# Reshaping a nanobody interface against a DUF2958 protein

The starting design is a nanobody that lays its CDR3 loop along a strand of a bacterial DUF2958 domain-containing protein, with CDR1 resting nearby. Every structure and effect described here is a computational prediction, and none has been confirmed by experiment.

Target sequence: MKLLTKAIENKFAKTGDLSQTPIDDITVICKWFNPCGSHTWYVYERLDDDIFMAFVTDGNPMFAECGTVSLAELQSVTLPFGMSIERDINFEPRPLREIIDTIKAGGHV

Starting nanobody: QLQLVESGGGLVQAGGSMRLSCAASRNIKYIDVGWHRQAPGKQRELVAKIRGTSTYYADSVKGRFTISRDNTKNTVYLQMNSLKVEDTAVYYCAAKFSASFAVYWGQGTQVTVSS

Co-folded model of the target and the binder:
Amino acid sequence: MKLLTKAIENKFAKTGDLSQTPIDDITVICKWFNPCGSHTWYVYERLDDDIFMAFVTDGNPMFAECGTVSLAELQSVTLPFGMSIERDINFEPRPLREIIDTIKAGGHV
Amino acid sequence: QLQLVESGGGLVQAGGSMRLSCAASRNIKYIDVGWHRQAPGKQRELVAKIRGTSTYYADSVKGRFTISRDNTKNTVYLQMNSLKVEDTAVYYCAAKFSASFAVYWGQGTQVTVSS
Repeated sequence: MKLLTKAIENKFAKTGDLSQTPIDDITVICKWFNPCGSHTWYVYERLDDDIFMAFVTDGNPMFAECGTVSLAELQSVTLPFGMSIERDINFEPRPLREIIDTIKAGGHV
Repeated sequence: QLQLVESGGGLVQAGGSMRLSCAASRNIKYIDVGWHRQAPGKQRELVAKIRGTSTYYADSVKGRFTISRDNTKNTVYLQMNSLKVEDTAVYYCAAKFSASFAVYWGQGTQVTVSS
């Protein structure tokens, strides 16, 4: 499963630099997740070829927060039964604020 | 990948000061960076860490050491004041992307505090 498709790369390129963008105006572009656990990355900004900004949860809303993630590190993860970190193909871009509020309230996106 | 290179170590008299530098191969604005040290025969311990605007210091160095960051130079500094013989160790820079798993280590720089 590709975590980064050409279509997704184009969306990140169109979004550009978000360093001065209020959090309420940020759109999450894609969702990556551990199919064998609860870790989920709601990815909203590409900083370079490998480093992305994401809202991340490990399944506990108390510890969900924004941070940096390496694409290469995620691609190197080996999970039971030969599984790997996956991209949610049904995820549609949506506001980061909506995702944060839903996750912090114990919901799912 | 992230490469880290420490510098600034050496020999210093007790009560003296020294500044260590950790140069990163890429932008450090969005990453966690820390200094660890390992004295002979001891386990490696976290000394100081900077994440965004937040800092952490081990109790043994609080008030004497200061961690800081210059994002324009992709460099993290450890200013060490009032040095003690007990501060003698190899000092390692470590960095981590906060939503990732791997910790990246430098090769270390020796700090020796003589009485």

Residues are numbered sequentially along each chain, without an antibody numbering scheme. In CDR3, S98 and A99 pair their backbones with that of target T68, while S100 hydrogen-bonds to the backbone of target S70. On either side, binder F97 lies against target I51, T68 and S70, and binder F101 against target W41 and V77. Target E73, in a helix, accepts hydrogen bonds from binder Y104 and the backbone of F101 and A102.

In CDR1, Y30 touches target L47, M53 and T68, and R26 forms a salt bridge with target D48. This design is the first baseline. All mutations are in the binder, and each variant is built on the current baseline and compared with it.

## CDR3 along the target's strand and helix

For the A99Q+Y104A variant, the interface is predicted to bind far worse. In the baseline, the methyl group of A99 nestles among target V56, G67, T68 and V69, and binder Y104 hydrogen-bonds to target E73. The variant cannot be placed reliably. Glutamine may be too long and polar for this recess, though losing the tyrosine could also contribute.

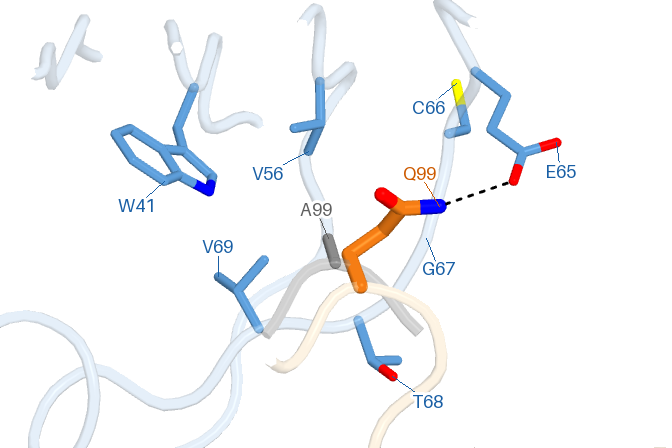
A99Q near target W41, V56, G67 and T68, with the old side chain in gray, the new one in orange and target residues in blue. Dashes in these pictures mark polar contacts in a single prediction; the text follows the consensus of the predictions, so the two can differ.

With S98R+S100H, the predicted affinity falls sharply. Both serines hydrogen-bond to the target's backbone, at T68 and S70, so the chains run close together here. No dependable arrangement emerges for the variant, perhaps because one or both larger side chains hold them apart.

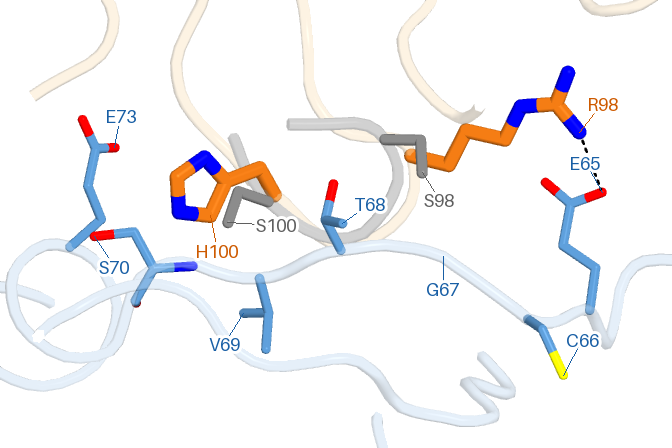
S98R and S100H beside target G67, T68, V69, S70 and E73.

Were the binder to take on A99L+A102K, the expected result would be a loss of binding. The two alanines sit against the target strand and target E73, respectively, and the placement of their replacements is uncertain. Lysine might seem a natural partner for glutamate, but any benefit could be outweighed by leucine crowding the recess.

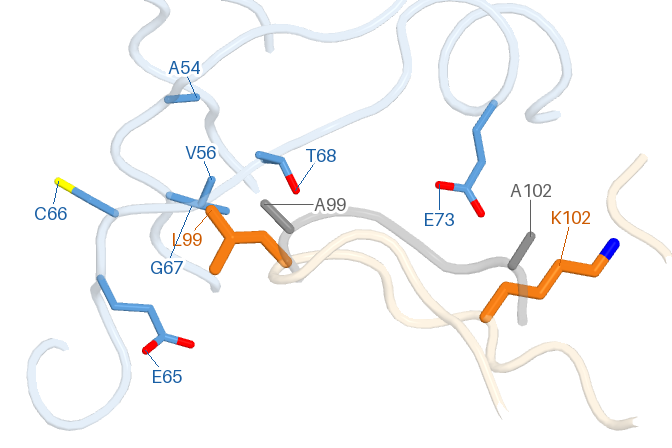
A99L and A102K with target V56, G67, T68 and E73.

For the F101G+A102V variant, modelled binding is much weaker. Glycine removes the ring that covers target W41 and V77, while valine adds bulk beside target E73. The lost hydrophobic contact is a plausible cause, but there is no trustworthy structure, and the two effects are not separated.

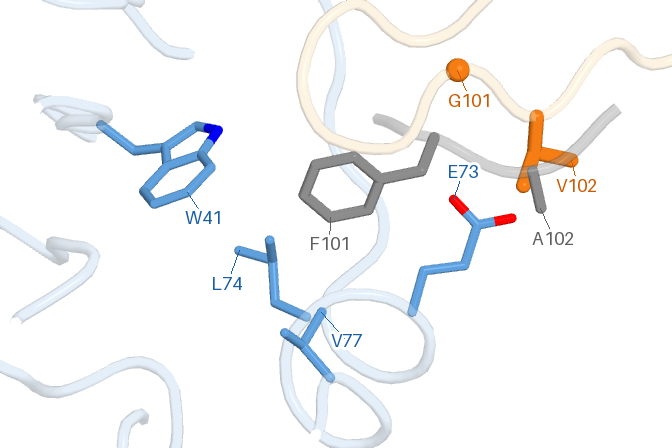
F101G and A102V near target W41, E73, L74 and V77.

## CDR1 at the edge of the site

With R26Q+Y30F, the computed affinity stays about where it was. Binder residue 26 trades its salt bridge with target D48 for a hydrogen bond to target D50. Binder F30 still touches target L47 and keeps its backbone hydrogen bond to target T68, although it no longer packs against that residue or target M53. Neither the charge nor the hydroxyl appears essential. The starting design remains the baseline.

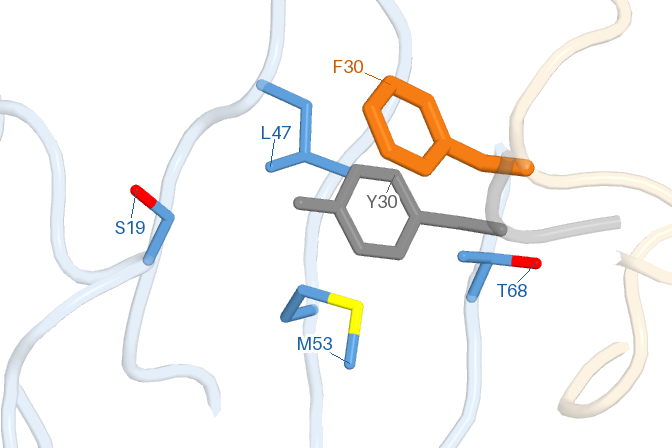
Y30F beside target L47, M53 and T68.

## The centre of CDR3 and its neighbours

Adopting S98D+F101Y would bring a large predicted loss of binding. The variant has no reliable position on the target, so only the old contacts offer clues. Aspartate would put a charge where serine bonds to the backbone of target T68, and tyrosine would bring a hydroxyl to the hydrophobic surface of target W41 and V77. Either could be costly to bury.

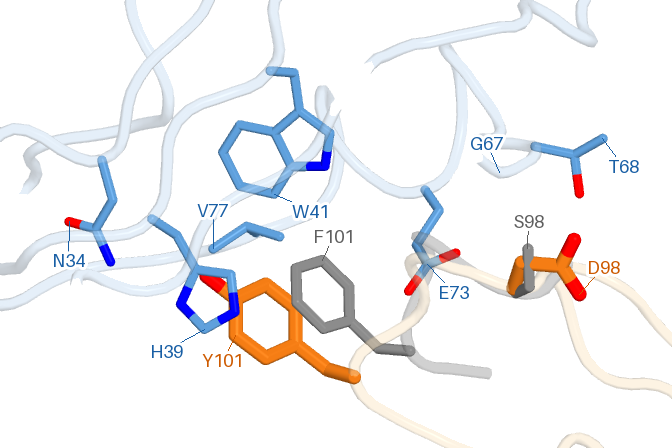
S98D and F101Y with target H39, W41, T68, E73 and V77.

For the F97Y+S100G variant, the interface is predicted to bind better. Binder Y97 keeps the old contacts with target I51, T68 and S70. G100 gives up serine's bond to target S70 and pairs its backbone with that of target T68, while binder F101 gains packing against target E73. Glycine may let the loop settle more closely, though the credit belongs to the pair. Both mutations enter the baseline.

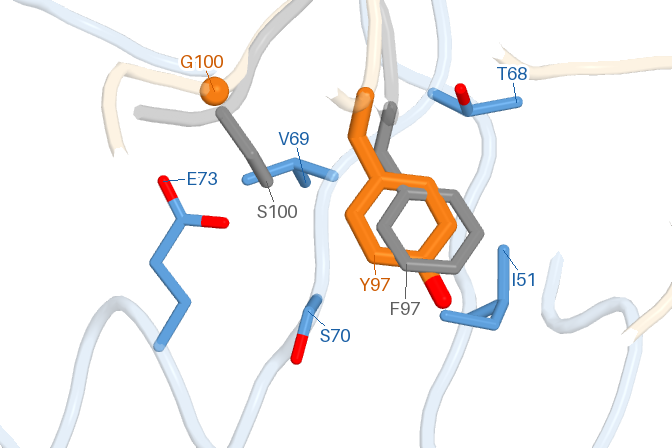
F97Y and S100G near target I51, T68, V69, S70 and E73.

With G100A, the modelled affinity falls steeply. Where glycine pairs with the backbone of target T68, one added methyl group leaves the binder without a convincing fit. This suggests that the pairing needs glycine's small size or its unusual backbone freedom. The original serine may have offset its bulk with a hydrogen bond of its own.

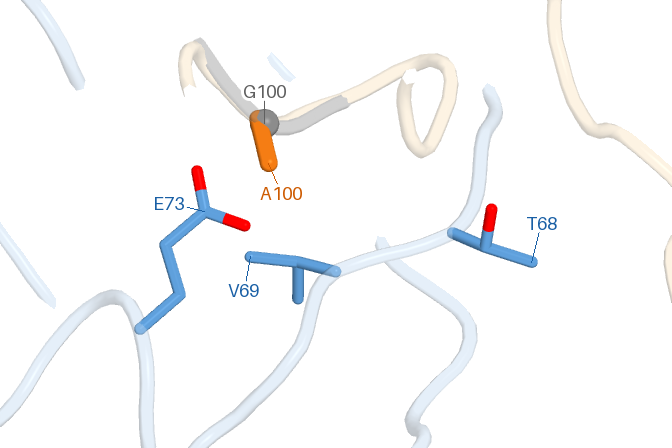
G100A beside target T68, V69 and E73.

Were the binder to take on Y97G+F101L, the expected result would be a large loss of binding. G97 only grazes target S70 and E73, giving up the ring's packing. L101 contacts target W41, E73, L74 and V77 but lacks the backbone hydrogen bond to E73. The binder shifts, and its R26 switches from target D48 to E73. Removing the ring may unseat the loop, although leucine's share is unknown.

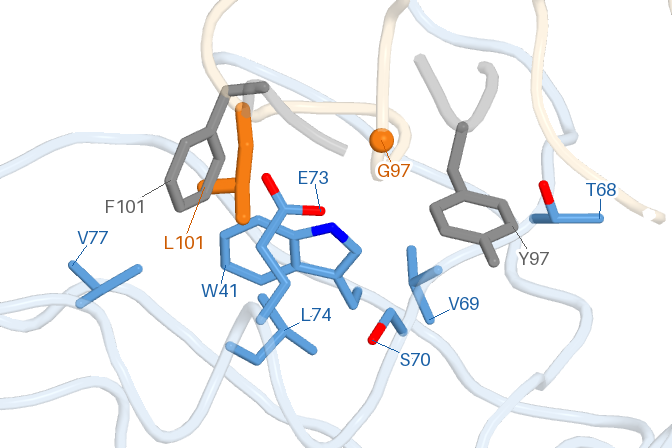
Y97G and F101L with target W41, T68, S70, E73, L74 and V77.

For the Y30N+A99W variant, computed binding is far worse. Asparagine removes the ring that rests on target L47 and T68, and tryptophan demands much more room beside target V56 and G67. The resulting complex is too uncertain to interpret, but crowding at binder position 99 would also fit the glutamine and leucine variants.

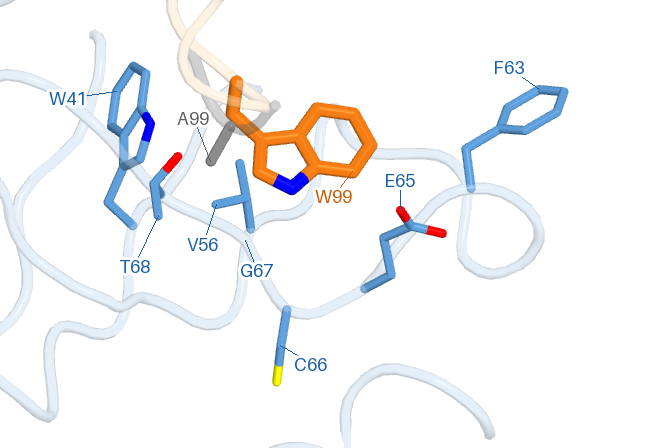
A99W near target W41, V56, G67 and T68.

## The side chains flanking the strand

With Y97P, the predicted affinity falls. Proline touches target E73 and makes a backbone hydrogen bond to target T68, but loses tyrosine's packing against target I51, T68 and S70. The binder moves, and its Y30 lets go of target T68. Both the missing aromatic surface and proline's rigid backbone could be responsible.

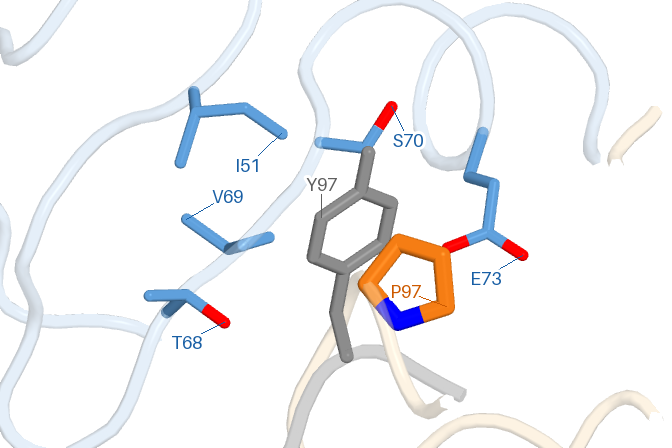
Y97P beside target I51, T68, S70 and E73.

Taking on Y97H would be expected to weaken binding. Histidine lies against target I51, T68 and V69 and even hydrogen-bonds to T68. However, it loses contact with target S70, and binder G100 loses its backbone pairing. A smaller, more polar ring may support the loop less well, despite its new bond.

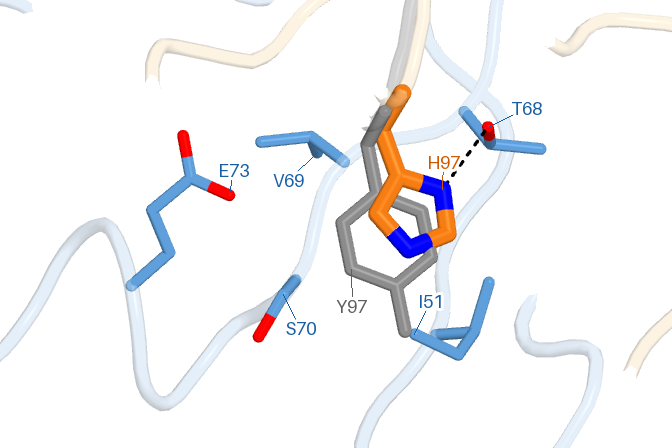
Y97H with target I51, T68, V69 and S70.

For the F101I variant, the modelled interface binds better. Phenylalanine in the baseline rests on target E73, L74 and V77, whereas isoleucine meets target H39, W41 and V77 and keeps the backbone bond to E73. Binder S98 regains backbone pairing with target T68 and binder Y104 settles against target E73, although the salt bridge from binder R26 is lost. The branched side chain seems to fit between strand and helix better than a flat ring. F101I joins the baseline.

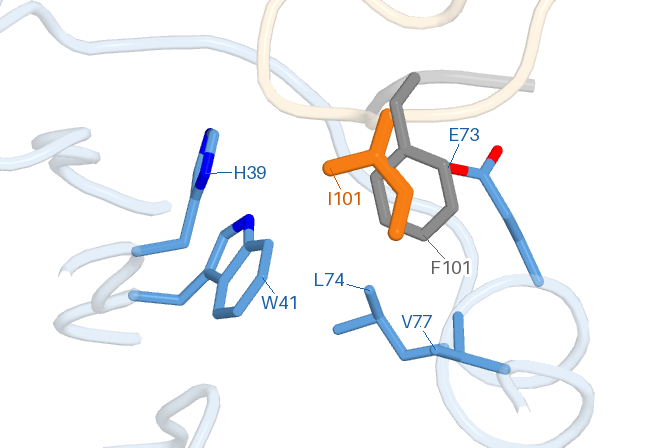
F101I among target H39, W41, E73, L74 and V77.

With I31M+A102I, the computed affinity rises. Binder residue 31 makes no consistent target contact before or after, and I102 keeps alanine's packing and backbone bond with target E73. Binder Y97 gains contact with target V69, while binder Y104 loses its packing against target E73. These small changes do not clearly explain the gain or assign it to either mutation. Both are carried forward.

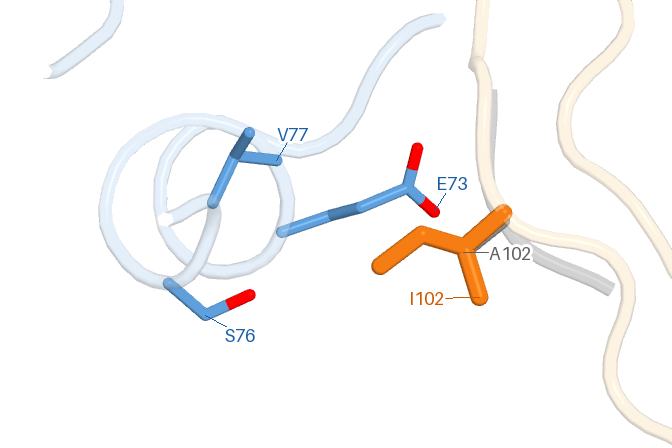
A102I beside target E73, S76 and V77.

Were the binder to take on Y30L+G100V, the predicted result would be a severe loss of binding. In the baseline, Y30 covers target L47, I51 and T68, and binder G100 pairs with the strand. The variant finds no well-defined placement. Since alanine alone is poorly tolerated at position 100, valine is the likelier cause, though leucine may contribute.

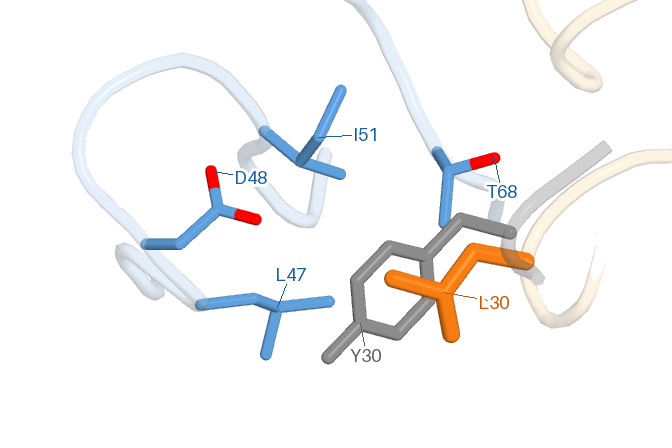
Y30L near target L47, D48, I51 and T68.

For the Y97V variant, the interface is predicted to bind far worse. Valine still touches target T68 and V69 but no longer reaches target I51 or S70. Binder S98 and G100 both lose backbone pairing with target T68, and binder I101 loses a contact with target L74. As with histidine, the ring at position 97 appears to influence how the rest of the loop sits.

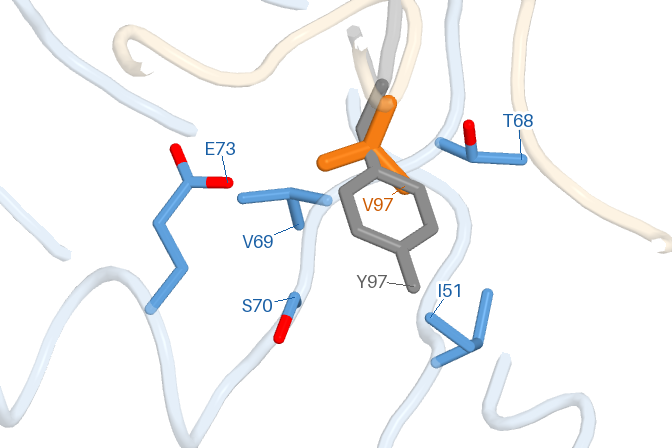
Y97V with target I51, T68, V69 and S70.

## The interface as a whole

The best design carries I31M+F97Y+S100G+F101I+A102I. It is predicted to bind far better than the start, and its interface is modelled with confidence.

Final nanobody: QLQLVESGGGLVQAGGSMRLSCAASRNIKYMDVGWHRQAPGKQRELVAKIRGTSTYYADSVKGRFTISRDNTKNTVYLQMNSLKVEDTAVYYCAAKYSAGIIVYWGQGTQVTVSS

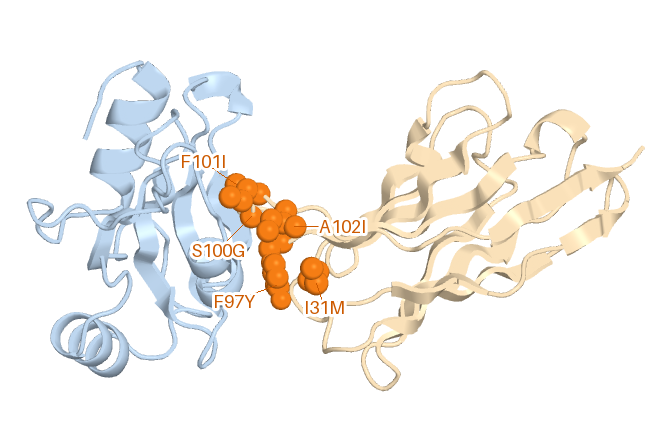
The whole final complex, with the target in pale blue, the binder in pale orange and the side chains that differ from the start as orange spheres.

The predictions favor a binder whose S98, A99 and G100 stay small and pair their backbones with target T68. Glycine at 100 has the most direct support, since positions 98 and 99 change only alongside other mutations.

On either side, they favor a large aromatic ring at binder position 97, spanning target I51 and the strand, and isoleucine at 101, against target H39, W41, L74 and V77. Binder Y104 and the backbone of I101 and I102 supply hydrogen bonds to target E73, with I102 favored in combination with M31. In CDR1, an aromatic residue at 30 appears to suit target L47, while the salt bridge from binder R26 seems dispensable.

The changes to avoid, by these predictions, are bulk or charge at binder positions 98 to 100, a smaller side chain at 97 and, less certainly, loss of hydrophobic surface at 101.